Target, an archaeal RNA 2',3'-cyclic phosphodiesterase: MRCFIAIDVSNFFVEALDELSKIQGLKLVSPENLHITLKFLGEVEESKVEKIYESMRQALEKFDSFSISFRGMGVFPSLRYIRVIWVGVERNRERIIEMQKALERELEKLNFKREKKFSPHLTLARVKFLREKQKILKLISKFENVEFGELRVEKVRLKKSRLTPQGPIYTTVREICLQ

Starting minibinder, 63 residues long: NEEILDKLFDKIFDNDEDDERLAQFLANFKSESGGDSFSVEDLKSKFKEDAPEFAEILEEVLR

Predicted complex (target, then binder):
Amino acid sequence: MRCFIAIDVSNFFVEALDELSKIQGLKLVSPENLHITLKFLGEVEESKVEKIYESMRQALEKFDSFSISFRGMGVFPSLRYIRVIWVGVERNRERIIEMQKALERELEKLNFKREKKFSPHLTLARVKFLREKQKILKLISKFENVEFGELRVEKVRLKKSRLTPQGPIYTTVREICLQ
Amino acid sequence: NEEILDKLFDKIFDNDEDDERLAQFLANFKSESGGDSFSVEDLKSKFKEDAPEFAEILEEVLR
Repeated sequence: MRCFIAIDVSNFFVEALDELSKIQGLKLVSPENLHITLKFLGEVEESKVEKIYESMRQALEKFDSFSISFRGMGVFPSLRYIRVIWVGVERNRERIIEMQKALERELEKLNFKREKKFSPHLTLARVKFLREKQKILKLISKFENVEFGELRVEKVRLKKSRLTPQGPIYTTVREICLQ
Repeated sequence: NEEILDKLFDKIFDNDEDDERLAQFLANFKSESGGDSFSVEDLKSKFKEDAPEFAEILEEVLR
């Protein structure tokens, strides 16, 4: 099963998603699927789930709950070649990075490779084809300094992904509650 | 180079987490290279080092 570790996020992005929905060639993330990915695990054997859960428990043991804010809009990989449109994390961004590093230290013991660089973000849309680039650039500029909302980070989840013709279905396999 | 990247993304588009991983990888790769341009050979080397699964897909695209 394909797995990732994430923080699930409420839909603070109604206006941004509505504006993006008017642009051809975008696949919007469904509101129920909004999240911050902390670690991609790829294809995982079901027998490894309990070991991954224990690694999450050990990594997250030292973390209390905390608040983050969502601010600004950006793209990956670049403004010249747009494939992903995302919202940034501002408040306590370093706390998310510390959490991700703690997860990587424990998961490396299970042979999950570390990522060289991690940038906290929330994906709003993916590009199927790019026909209206200037509309995207205008929205990035419009939302550059917008603060979308605040989330109390209380839970970190092991998610599994199943692709369907209607889009991905994410299911929580395990959950760590922060104090 | 964009045509090759488009073919890579077309191959993995049905895997939402894979296309996001590729997009972030390219963002980081571009940052380390100090600019907007890169060679296919440099990309191949970086994939083999850091993301072997994408290296395999790139080989299929280049055939």

The site on the target combined β-strands with neighbouring loops. It was rich in basic residues, including Arg2, Lys27, Arg83, Lys116 and Arg126, and also offered aromatic and aliphatic surfaces at Phe4, Phe40, Phe76, Pro77, Tyr81 and Val84. In the starting complex, binder helix 1 lay against target Tyr81 and Arg83, and the following loop passed target Lys27 and Leu163. Helix 2 stretched across the strands from target Arg2 to Phe76, while helix 3 reached target Lys113 and Lys116.

All structures and effects on binding described here were computed, not measured. Each mutant was compared with the template, meaning the best design up to that point.

## Mutant 1: Asp16→Gly

Predicted binding was improved by Asp16→Gly. At the start of helix 2, the aspartate had formed salt bridges with target Lys27 and Arg126, made a backbone hydrogen bond to Arg126 and rested against Pro168. Glycine gave these up and only grazed target Arg2, Ser161 and Leu163.

Its neighbours gained, however. Binder Asp14 took over the pairing with target Arg126 and the contact with Pro168, and binder Glu17 formed a hydrogen bond to target His35. Removing the side chain may have given this junction the room or flexibility to settle differently. Gly16 was carried forward in the new template.

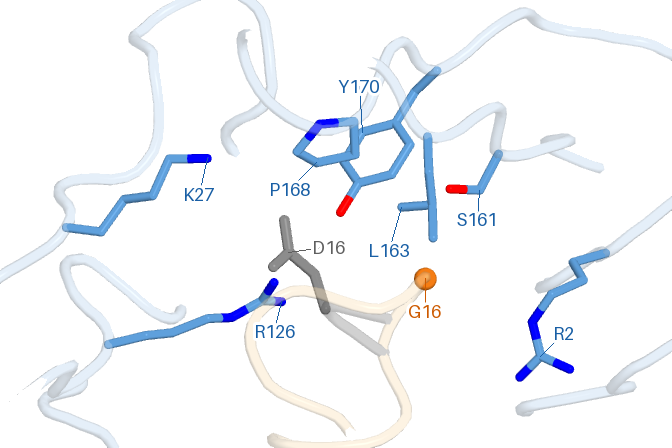
Asp16→Gly, with the old side chain in gray, the new residue in orange and target residues, including Arg2, Lys27, Arg126, Leu163 and Pro168, in blue. In every panel, a dashed line is a polar contact in that particular model; only those that persist from model to model count as bonds in the text.

## Mutant 2: Asn15→Asp

The Asn15→Asp mutant underperformed the template in silico. This loop residue moved from target Leu163 to Lys27 and Pro168, while binder Phe13 lost its packing against target Lys27, Arg126 and Val127. An acid might seem a natural partner for a basic surface, but this stretch of the binder was already very acidic, and another charge may have rearranged the loop unfavourably.

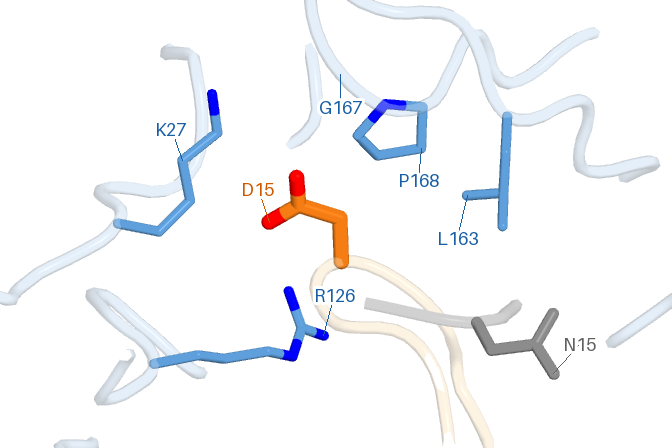
Asn15→Asp, with the old binder overlaid on the new pose, near target Lys27, Arg126, Leu163 and Pro168.

## Mutant 3: Glu49→Val

Glu49→Val was predicted to be severely damaging. Both residues, in helix 3, made a backbone hydrogen bond to target Lys113, so the local contacts did not explain the result. The binder as a whole shifted. Its Glu2, Leu5 and Asp6 lost contacts with target Tyr81, while its Asp10 gained a salt bridge to target Lys27 and its Phe13 met target Arg83 and Val84. The penalty probably reflected this altered pose.

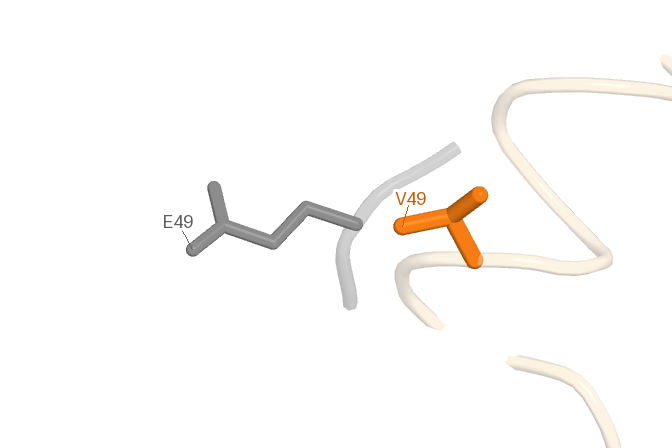
Glu49→Val, with no target residue near enough to be drawn.

## Mutant 4: Asp14→Thr

Predicted affinity was lower with Asp14→Thr. In the template, this loop aspartate lay against target Lys27 and Pro168 and formed salt bridges with Lys27 and Arg126. Neutral threonine made only a glancing contact with target Leu163, and binder Asp36 also lost its packing against target Arg80. The likely cost was giving up charge pairing with nothing substantial in return.

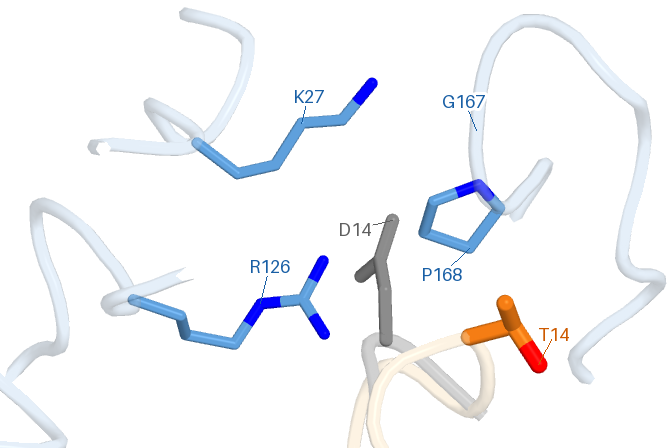
Asp14→Thr beside target Lys27, Arg126, Gly167 and Pro168.

## Mutant 5: Phe13→Glu

Phe13→Glu left predicted binding essentially unchanged. The loop phenylalanine had lain against target Lys27, Arg126, Val127 and Lys128, whereas glutamate scarcely reached Leu163. Binder Asp14 and Glu17 lost their salt bridges to target Arg126, but binder Gly16 gained a backbone hydrogen bond to it, and binder Glu20 met target His121. These gains may have offset the losses, although the contacts did not fully explain the tolerance. The template kept Phe13.

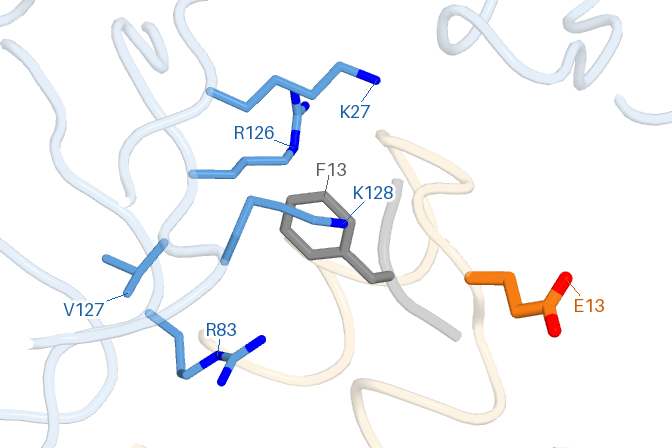
Phe13→Glu among target Lys27, Arg83, Arg126, Val127 and Lys128.

## Mutant 6: Glu2→Leu

Glu2→Leu was predicted to be tolerated, with no clear gain. Near the beginning of helix 1, leucine leaned on target Tyr81 as glutamate had done. This suggested that the contact did not depend on a negative charge and gained little from a more hydrophobic side chain. The mutation was not adopted.

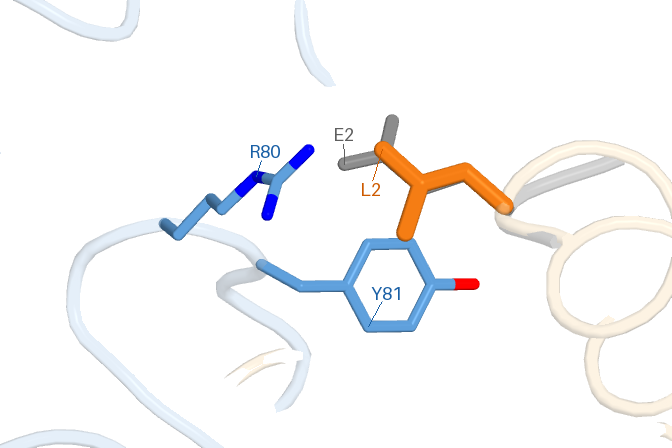
Glu2→Leu next to target Arg80 and Tyr81.

## Mutant 7: Glu20→Ser

Glu20→Ser was expected to reduce affinity. From helix 2, glutamate had hydrogen-bonded to target Thr123, packed against it and formed a salt bridge with Arg126. Serine made hydrogen bonds to both target residues but supplied neither the packing nor the charge. A short hydroxyl side chain therefore appeared to be an incomplete substitute for a longer, acidic one.

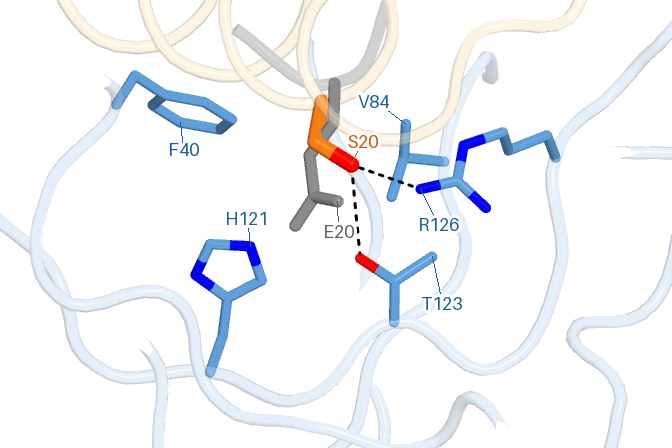
Glu20→Ser with target Phe40, Val84, His121, Thr123 and Arg126.

## Mutant 8: Phe9→Tyr

Predicted binding was reduced by Phe9→Tyr. The helix 1 phenylalanine had contacted both Tyr81 and Arg83 of the target, but tyrosine retained only Arg83. Further along, binder Asp14 left target Pro168, and binder Glu17 lost a salt bridge to target Arg126. The added hydroxyl needed space and a polar partner, and accommodating it may have displaced the ring.

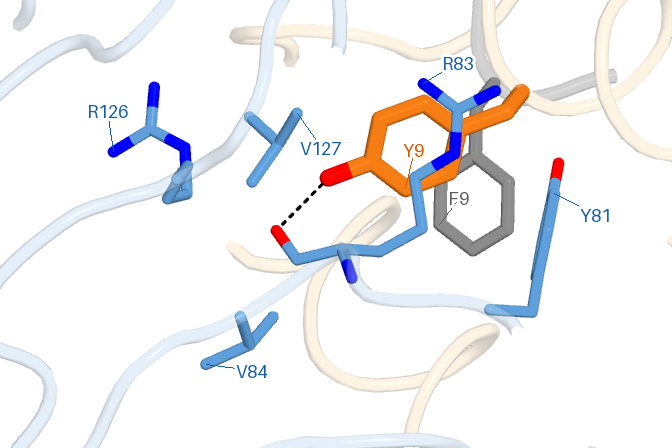
Phe9→Tyr near target Tyr81, Arg83, Val84 and Arg126.

## Mutant 9: Leu5→Trp

Leu5→Trp underperformed in silico. Like leucine, tryptophan at this helix 1 position sat against target Tyr81, so its larger surface found no new partner. Meanwhile, salt bridges disappeared between binder Asp6 and target Arg83 and between binder Asp14 and target Arg126. The bulky indole may have nudged the helix away from its previous fit.

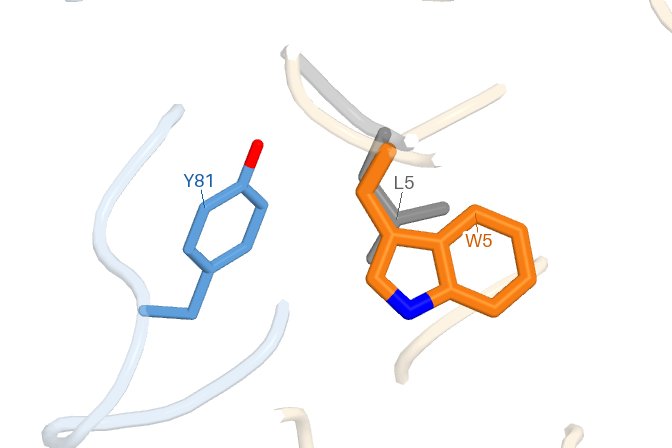
Leu5→Trp against target Tyr81.

## Mutant 10: Phe9→Ile

With Phe9→Ile, predicted affinity was much lower. Isoleucine, like tyrosine, kept contact with target Arg83 and lost Tyr81. This time binder Asp6 also lost its hydrogen bonding to target Tyr81, and binder Asp14 its salt bridge to target Arg126. Together, the substitutions suggested that a flat, unsubstituted ring suited position 9, and that the hydrophobicity of a shorter, branched side chain was not enough.

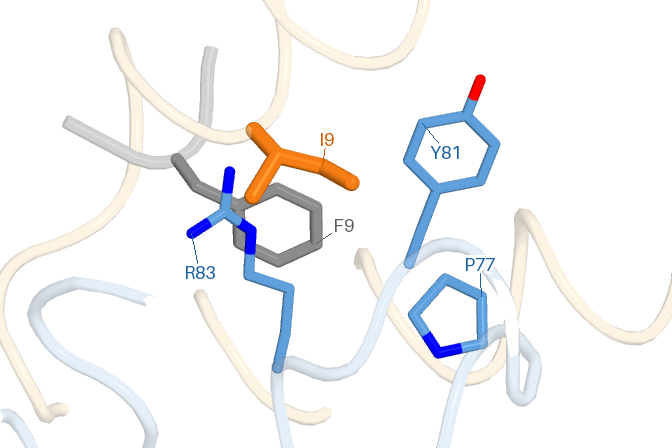
Phe9→Ile beside target Pro77, Tyr81 and Arg83.

## Mutant 11: Asp18→Pro

Asp18→Pro was expected to reduce affinity sharply. Proline still touched target Arg2 but could not reproduce the aspartate's salt bridge to it. In the preceding loop, binder Phe13 and Asp14 both lost contacts with target Arg126. With its constrained backbone and missing amide hydrogen, proline may also have distorted the first turn of helix 2, though this mutant could not separate that effect from the loss of charge.

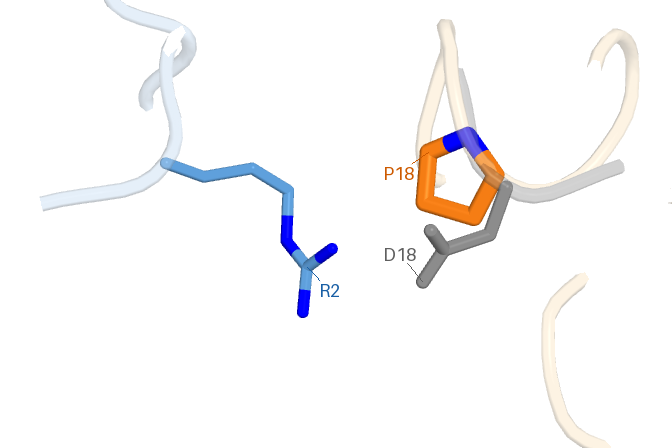
Asp18→Pro next to target Arg2.

## Mutant 12: Asp6→Val

The Asp6→Val mutation was predicted to be damaging. Its backbone hydrogen bond to target Tyr81 survived, but the side-chain hydrogen bond to Tyr81 and the salt bridge to Arg83 did not. Binder Glu2 also came away from target Tyr81. The carboxylate seemed to help hold helix 1 in place, a polar role that valine could not fill.

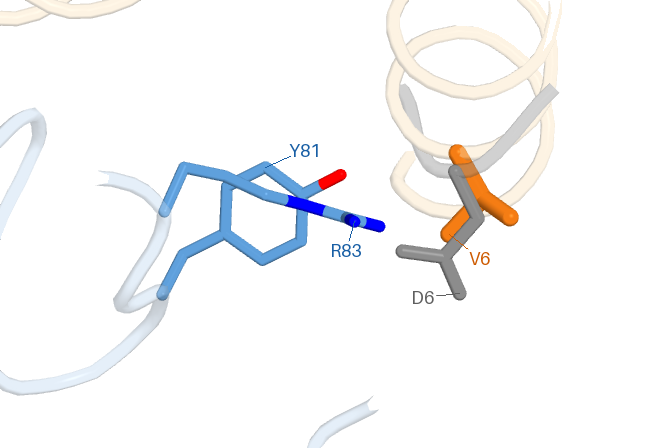
Asp6→Val with target Tyr81 and Arg83.

## Mutant 13: Gly16→Leu

Gly16→Leu lowered predicted affinity. Where glycine had only skimmed the surface, leucine pressed against target Arg126, and binder Glu17 gained a hydrogen bond to target Ser161. However, binder Asp14 lost its contacts with target Arg126 and Pro168, and binder Asn15 left target Leu163. Since both aspartate and leucine trailed glycine, a side chain here may have interfered with the adjoining loop whether or not it was charged.

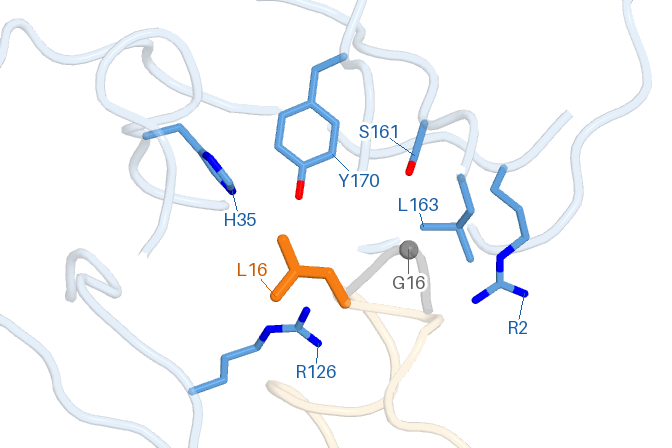
Gly16→Leu among target Arg2, His35, Arg126, Ser161, Leu163 and Tyr170.

## Mutant 14: Glu2→Ser

Predicted binding was about the same with Glu2→Ser. The shorter side chain retained only a faint contact with target Tyr81, which suggested that the glutamate's packing there had contributed little. Glu2 stayed in the template.

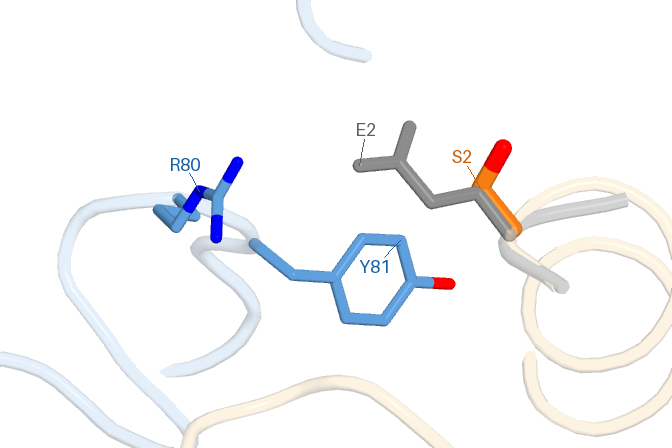
Glu2→Ser near target Arg80 and Tyr81.

## Mutant 15: Asp19→Phe

Asp19→Phe was predicted to be advantageous. The helix 2 aspartate had touched target Arg126 and formed a salt bridge with it. Phenylalanine kept the packing and extended it to target Arg83 and Val84. Binder Phe13 gained a backbone hydrogen bond to target Arg126 while leaving Val127, and binder Asp14 lost its contacts with target Arg126 and Pro168.

An arginine's aliphatic stem and flat guanidinium group can both support an aromatic ring. Together with Val84, these target arginines apparently offered packing worth more than the salt bridges surrendered. Phe19 joined Gly16 in the template.

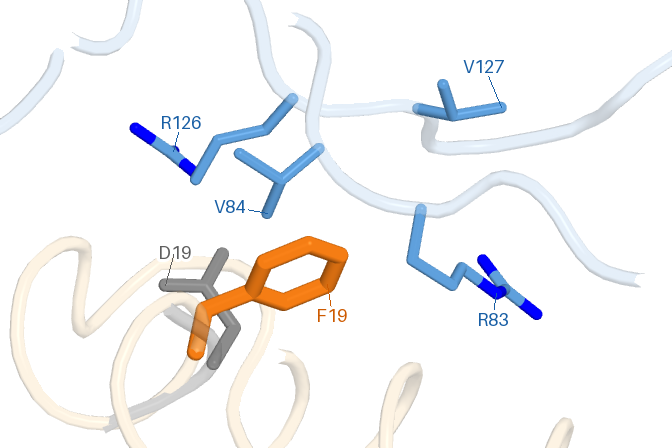
Asp19→Phe with target Arg83, Val84, Arg126 and Val127.

## Mutant 16: Glu2→Asp

Glu2→Asp made no appreciable difference to predicted affinity. Aspartate kept the contact with target Tyr81 and added a salt bridge to Arg80. Such a pair, near the end of the binder chain, may have been too exposed to water to add much. The template was left as it stood.

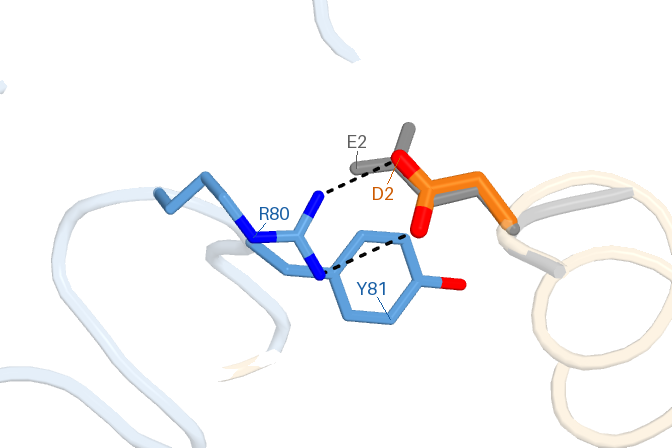
Glu2→Asp beside target Arg80 and Tyr81.

## The resulting design

The best design carried Asp16→Gly and Asp19→Phe. It far outperformed the starting binder in silico, and its interface was predicted with confidence.

Final sequence: NEEILDKLFDKIFDNGEDFERLAQFLANFKSESGGDSFSVEDLKSKFKEDAPEFAEILEEVLR

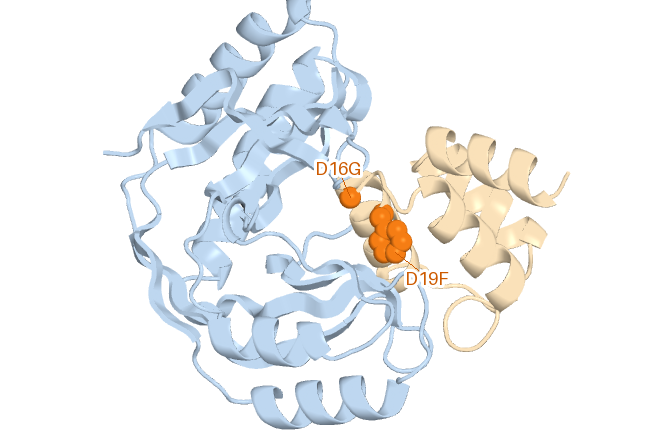
The whole final complex, with the target in pale blue, the binder in pale orange and the Asp16→Gly and Asp19→Phe positions as orange spheres.

## What the predictions favoured

In helix 1, the predictions favoured a close fit around target Tyr81 and Arg83, with leucine rather than tryptophan at binder position 5, an aspartate at 6 and phenylalanine at 9. Position 2 accepted every substitution tried. In the loop, Asp14 and Asn15 were preferred when tested, although neither remained among the final contacts, and position 13 tolerated glutamate.

In helix 2, the preferred pattern was glycine at 16, an acid at 18 facing target Arg2, an aromatic ring at 19 against target Arg83, Val84 and Arg126, and glutamate at 20 reaching target Thr123. Binder Glu17 and Arg21 also covered target Phe40, and binder Ala23, Gln24, Leu26 and Ala27 covered the target's Phe76 and Pro77 patch, but alternatives there went untested.

The changes most strongly disfavoured were isoleucine at 9, proline at 18 and valine at 49, the last for reasons its own contacts did not reveal. Overall, the predictions favoured a binder that met this basic site with well-placed acids and aromatic packing, and simply adding negative charge brought no predicted benefit.